Target: protein XpaC from Bacillus subtilis.

Target sequence: MQRFFHFLVWSLTSSATFVFIGILSFFGLNQSIFLSIVYGLASGAAVYIAGIWNARRLFLKKHELTGREYAYIKKNLEEARQKMVRLRKALFQAKSIQMFKQNAEMLRIVRRIYLLTKKEPKRFYQAERFFYQTLDSVVELTEKYAFLSSHPKKSKELSMSLSETRITLTELTKRLEEDLTQAMGDEIDELQFELDAAKHSLKK

Starting minibinder: DWRRYREALRQFIRDFARILREYIESLEEIFRDFLSSGGPPSPRRIRRFERLLERAERIFEKSAELRALRFERDVEQAA

The predicted pose of the binder on its target:
Amino acid sequence: MQRFFHFLVWSLTSSATFVFIGILSFFGLNQSIFLSIVYGLASGAAVYIAGIWNARRLFLKKHELTGREYAYIKKNLEEARQKMVRLRKALFQAKSIQMFKQNAEMLRIVRRIYLLTKKEPKRFYQAERFFYQTLDSVVELTEKYAFLSSHPKKSKELSMSLSETRITLTELTKRLEEDLTQAMGDEIDELQFELDAAKHSLKK
Amino acid sequence: DWRRYREALRQFIRDFARILREYIESLEEIFRDFLSSGGPPSPRRIRRFERLLERAERIFEKSAELRALRFERDVEQAA
């Protein structure tokens, strides 16, 4: 909420500065119209970039990350976003009613891990297996399943491969749940410890 | 601060050792899977083997890079 407000304020300030400098260049410096537009654009861009840089610096200090460390994590988040787009497309293409609930659960977990890490980039250290391995496996296997399942004639061998793939996707969904638990960190471990203690107490 | 530098170095060595162990375990699994058929490998199995090796190497490289960046942060904070 505050971040959206600050972004909005910076965007408005950059736009206003661009307009004012452009107008002042046109009337006050008596330059050609072309030079006035160039100066306005350059000034607006400079103010906008400075605003983004300051917000990024404040965000990095809040989360105790270097600029290079954040850039690495941001690159992996963008790659994951593109893989999530591929995953949605593959799930829609598969048109599998048999896996509808599992497909919805996979998408929910994947999106949750992504959003947790985007909101708190430090969580990337707890979610590395998801970003480096699990998401890739899920996307690639889903894409292959969707392609092969659309084939009009299914041999016995193809049907067996599709069934094996569905079992593997179920296992990967469990892996995704583990990855989500890891990404959530100590809060989940603490809750589960309290649940185990409560269940033990109830069995008495 | 020398104590914090030494602690950062120990943490990096522990992280790297863990990442290396995970990579070696992945390689062992990949080789075991490749050799399990007992017969001469088909071109399809060779391509799968190569792809798995590339994936394992990429994961190792990414994990190591992230830990190097964290070590750089910890050293910077120790100064």

All structures, gains, losses and ties described here were computed rather than measured.

## L66A+L69W+R73K

The predicted call on L66A+L69W+R73K was far worse than the parent sequence, here the starting design. On binder helix 2, L66 had rested against target Y72, F124, Y125 and E128, L69 had lain against target R68 and Y72, and R73 had formed a salt bridge with target E69. The mutant could not be placed reliably on the target. Alanine may have left a hollow, or tryptophan may have crowded its neighbours, but neither was tested alone.

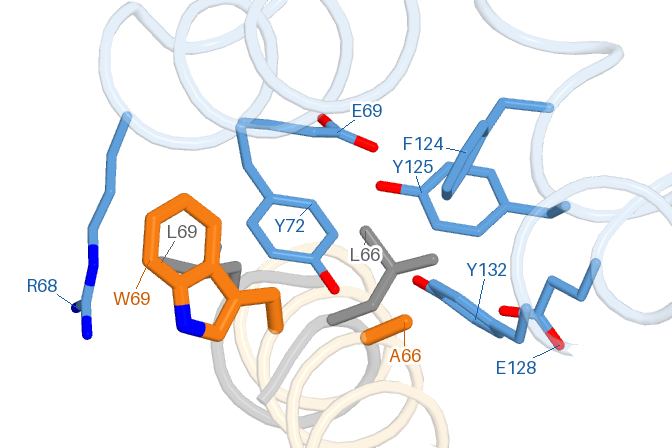
L66A and L69W, with old side chains in gray, new ones in orange and target residues, including R68, Y72, F124 and Y125, in blue. Here and below, any dashes link polar atoms that lie close in one sampled model; a bond that most other predictions lack is treated as absent in the text.

## R67K

The R67K mutant was predicted to bind about as strongly as the parent sequence. Lysine preserved the positive charge on helix 2 and the salt bridge to target E128. The binder shifted, bringing its Y5, L9 and A17 against target A50, A46 and Y39, respectively, with no net benefit. The edit was not kept.

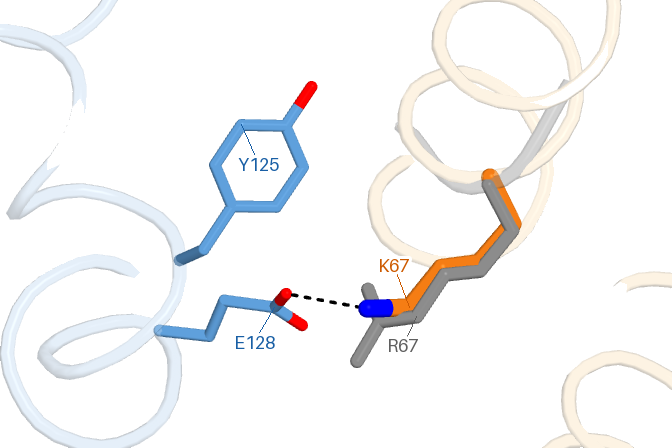
R67K beside target Y125 and E128, with the old binder laid onto the new pose.

## R67Q

R67Q went down as a predicted regression from the parent sequence and was dropped. The salt bridge to target E128 disappeared, the pose moved, and glutamine only grazed target Y125 and E128. Set beside the lysine result, this suggested that a positive charge helped here.

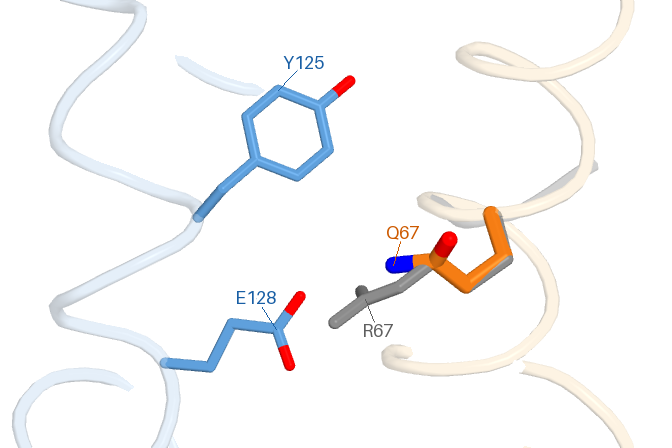
R67Q near target Y125 and E128.

## L66V

The modelled grip of the L66V mutant loosened greatly, and the parent sequence stayed. Leucine had reached target Y72, F124, Y125 and E128, whereas valine gave no dependable pose. Valine is also hydrophobic, but it is shorter and less suited to a helix, so it probably filled this largely aromatic patch poorly.

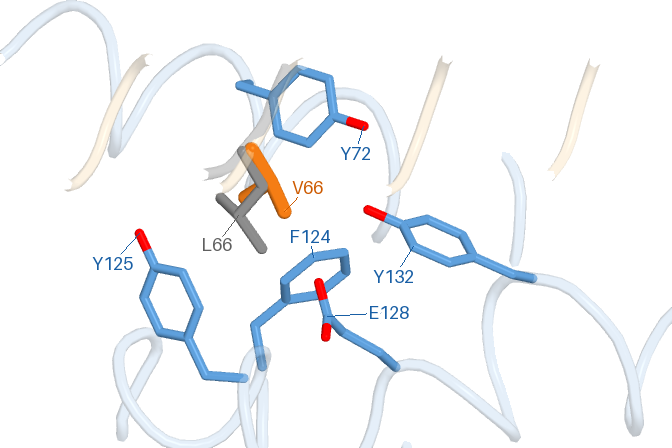
L66V among target Y72, F124, Y125, E128 and Y132.

## D1S+L20V+R67Q

Predicted affinity for D1S+L20V+R67Q was essentially unaltered, and none of the edits was kept. Binder positions 1, in a loop, and 20, in helix 1, had no lasting target contact before or after. Glutamine again gave up the salt bridge to target E128, while binder K62 gained a hydrogen bond to target N76 in a shifted pose. That bond may have offset the loss, though the role of the other two edits was unclear.

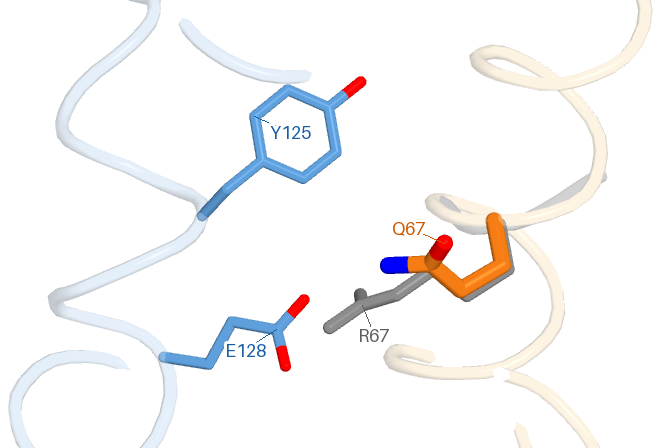
The R67Q edit of this mutant, with target Y125 and E128.

## S63Y

The computed affinity of S63Y came out ahead of the parent sequence. On helix 2, serine had scarcely reached target E128 and Y132. Tyrosine packed against both and hydrogen-bonded to target Q133 and the backbone of R129, so it probably filled unused space while satisfying polar partners. As the pose adjusted, binder R55 gained a salt bridge to target E140, while binder K62 lost its bridge to target E79 and approached the similarly charged target K83. This mutant became the parent sequence.

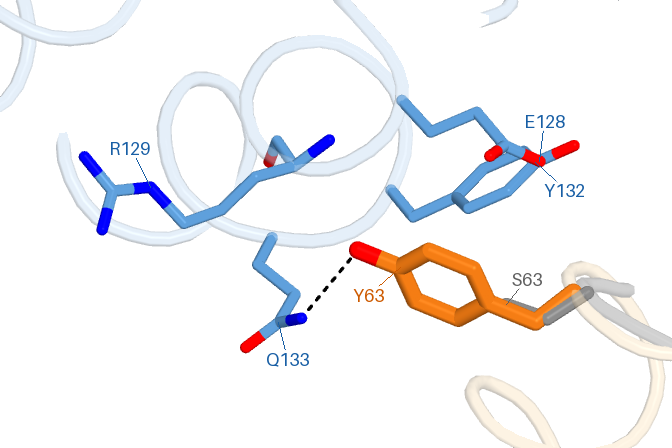
S63Y with target E128, R129, Y132 and Q133.

## Y63S+R67Q+R70K

For Y63S+R67Q+R70K, the computed verdict was far worse, and the parent sequence stood. Serine gave up the tyrosine's packing and hydrogen bonds, and glutamine lost the salt bridge to target E128. Lysine at binder position 70 lay against target Y125, as arginine had. The pose moved, adding contacts through binder F12 and I13 but breaking the bridge from R55 to target E140. The losses at positions 63 and 67 were the likeliest causes.

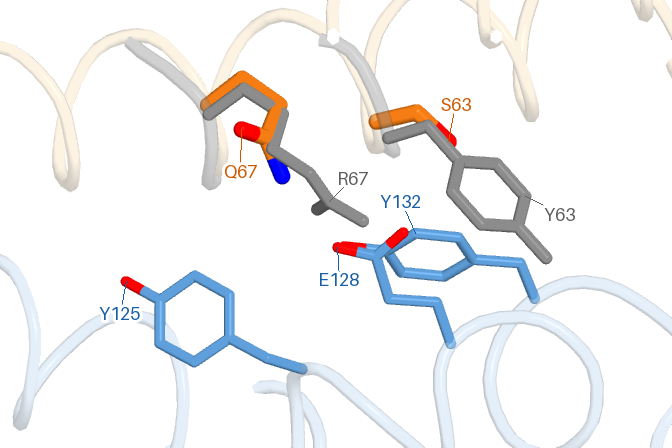
Y63S and R67Q near target Y125, E128 and Y132, with the old binder laid onto the new pose.

## I59T+R67W+R70Y

The I59T+R67W+R70Y mutant was expected to bind much less strongly and was discarded. In the parent sequence, I59 touched target Q133, R67 paired with target E128, and R70 leaned on target Y125. No trustworthy pose emerged afterwards. Shrinking a hydrophobic side chain and trading two positive charges for bulky rings could each have contributed.

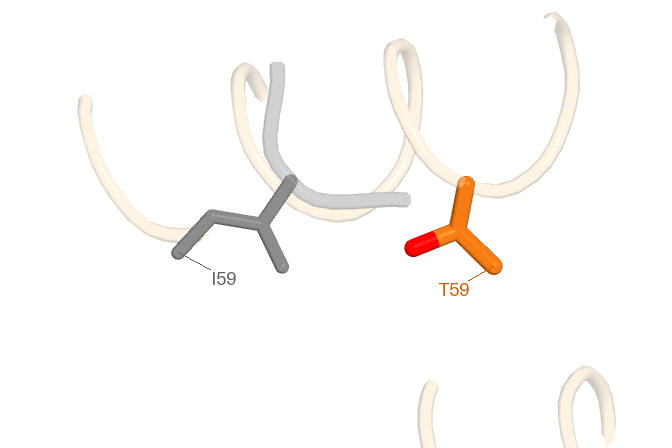
I59T, with the old binder laid onto the new pose and no target residue close enough to draw.

## S37E

S37E registered as a slight predicted improvement on the parent sequence and was carried forward. Neither serine nor glutamate at this binder loop position held a steady contact with the target. Binder K62 no longer sat close to target K83, which may have eased repulsion, but no direct contact explained the gain.

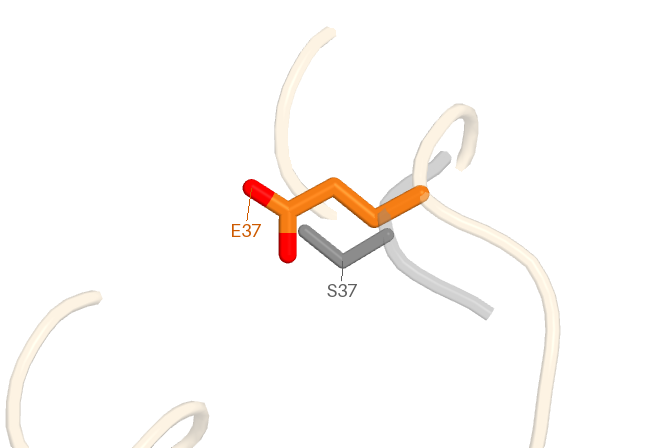
S37E, with no target residue close enough to draw.

## S26R

The predicted grip of the S26R mutant neither tightened nor loosened appreciably, so the edit was left out. This helix 1 position made no persistent target contact with either side chain. In a shifted pose, binder F12 met target A46 and binder I13 met target Y39 and A42, while binder Y63 lost its hydrogen bond to the backbone of target R129. These changes may have cancelled out.

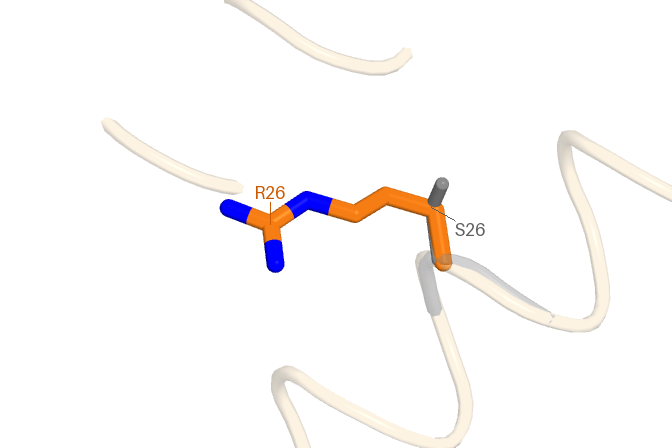
S26R, with the old binder laid onto the new pose and no target residue near enough to show.

## Y63V

Modelled affinity for Y63V was severely compromised, and tyrosine stayed. Valine still packed against target E128 and Y132, but its side chain could not hydrogen-bond to the backbone of target R129. Binder L66 also lost contact with target E128, and binder L69 with target R68, although binder I59, R67 and E76 gained packing. A small hydrophobic group was apparently no substitute for the long ring and its hydroxyl.

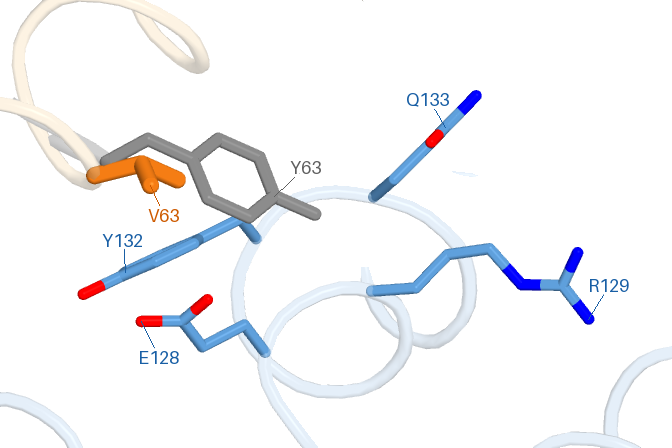
Y63V with target E128, R129, Y132 and Q133.

## R67K with Y63 and E37 present

Set against the current parent sequence, the predicted affinity of R67K came out far behind, and arginine stayed. Lysine retained the salt bridge to target E128. Binder K62 moved near target K83 again, but new backbone hydrogen bonds linked it to target Y132 and binder E65 to target M1. These contacts did not readily explain so large a drop. The same edit had been neutral earlier, so its effect seemed to depend on the surrounding sequence.

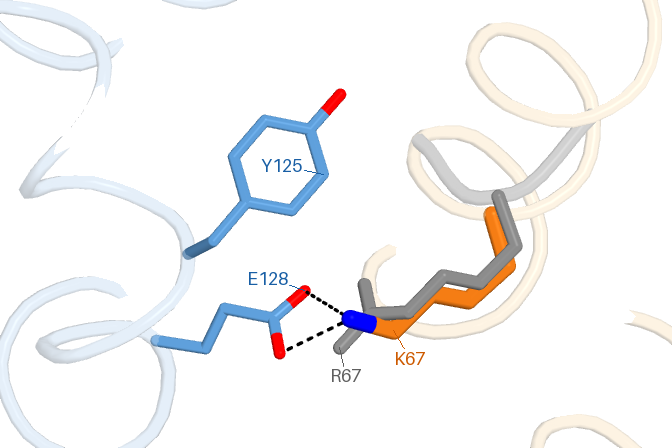
R67K beside target Y125 and E128.

## Y63S

The predicted call on Y63S was far worse, and it was not adopted. Serine only brushed target E128 and Y132 and lost the hydrogen bond to the backbone of target R129. New contacts from binder R55, I59 and K62 did not compensate. This lone reversion supported the importance of the tyrosine.

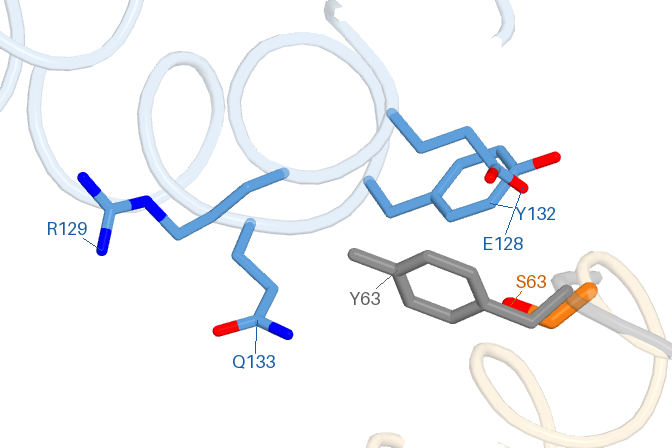
Y63S with target E128, R129, Y132 and Q133.

## E28R+E65K+R70K

The E28R+E65K+R70K mutant was predicted to bind more strongly and became the parent sequence. Binder position 28, in helix 1, had no stable target contact either way. On helix 2, K65 and K70 lay against target Y72 and Y125, respectively, like their predecessors. The pose shifted, and binder K62 gained a salt bridge to target E79, a hydrogen bond to target N76 and a backbone hydrogen bond with target Y132. The added positive charge may have suited this glutamate-rich site, but no single edit could be credited.

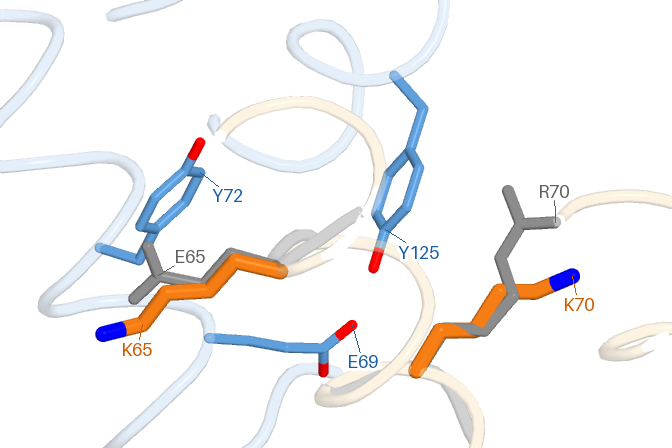
E65K and R70K near target E69, Y72 and Y125, with the old binder laid onto the new pose.

## What the predictions favored

The best design was E28R+S37E+S63Y+E65K+R70K. It was predicted to bind far better than the start, with moderate confidence in its modelled interface.

Final sequence: DWRRYREALRQFIRDFARILREYIESLREIFRDFLSEGGPPSPRRIRRFERLLERAERIFEKYAKLRALKFERDVEQAA

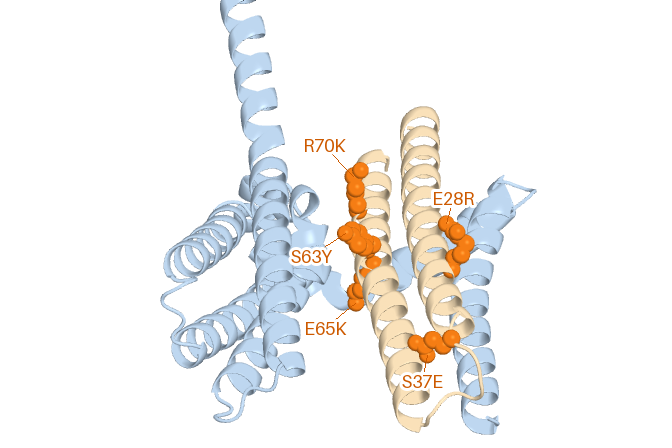
The whole final complex, with the target in pale blue, the binder in pale orange and side chains that differ from the start as orange spheres.

Binder helix 2 carried the interface. At its centre, the predictions favored leucine at 66 against target Y72, F124 and Y125, tyrosine at 63 for packing and hydrogen bonds around target R129, Y132 and Q133, and arginine at 67 opposite target E128. Binder I59, K65, L69 and K70 supplied further packing. Around them, binder R55, K62, E72 and R73 met opposite charges on target E140, E79, R68 and E69, respectively, although no mutant tested those positions singly.

The predictions disfavored smaller side chains at binder positions 63 and 66, even hydrophobic valine, and both combinations that brought aromatic rings to 67, 69 or 70. At 67, glutamine and lysine were each tolerated in one setting and costly in another, leaving arginine the safest choice.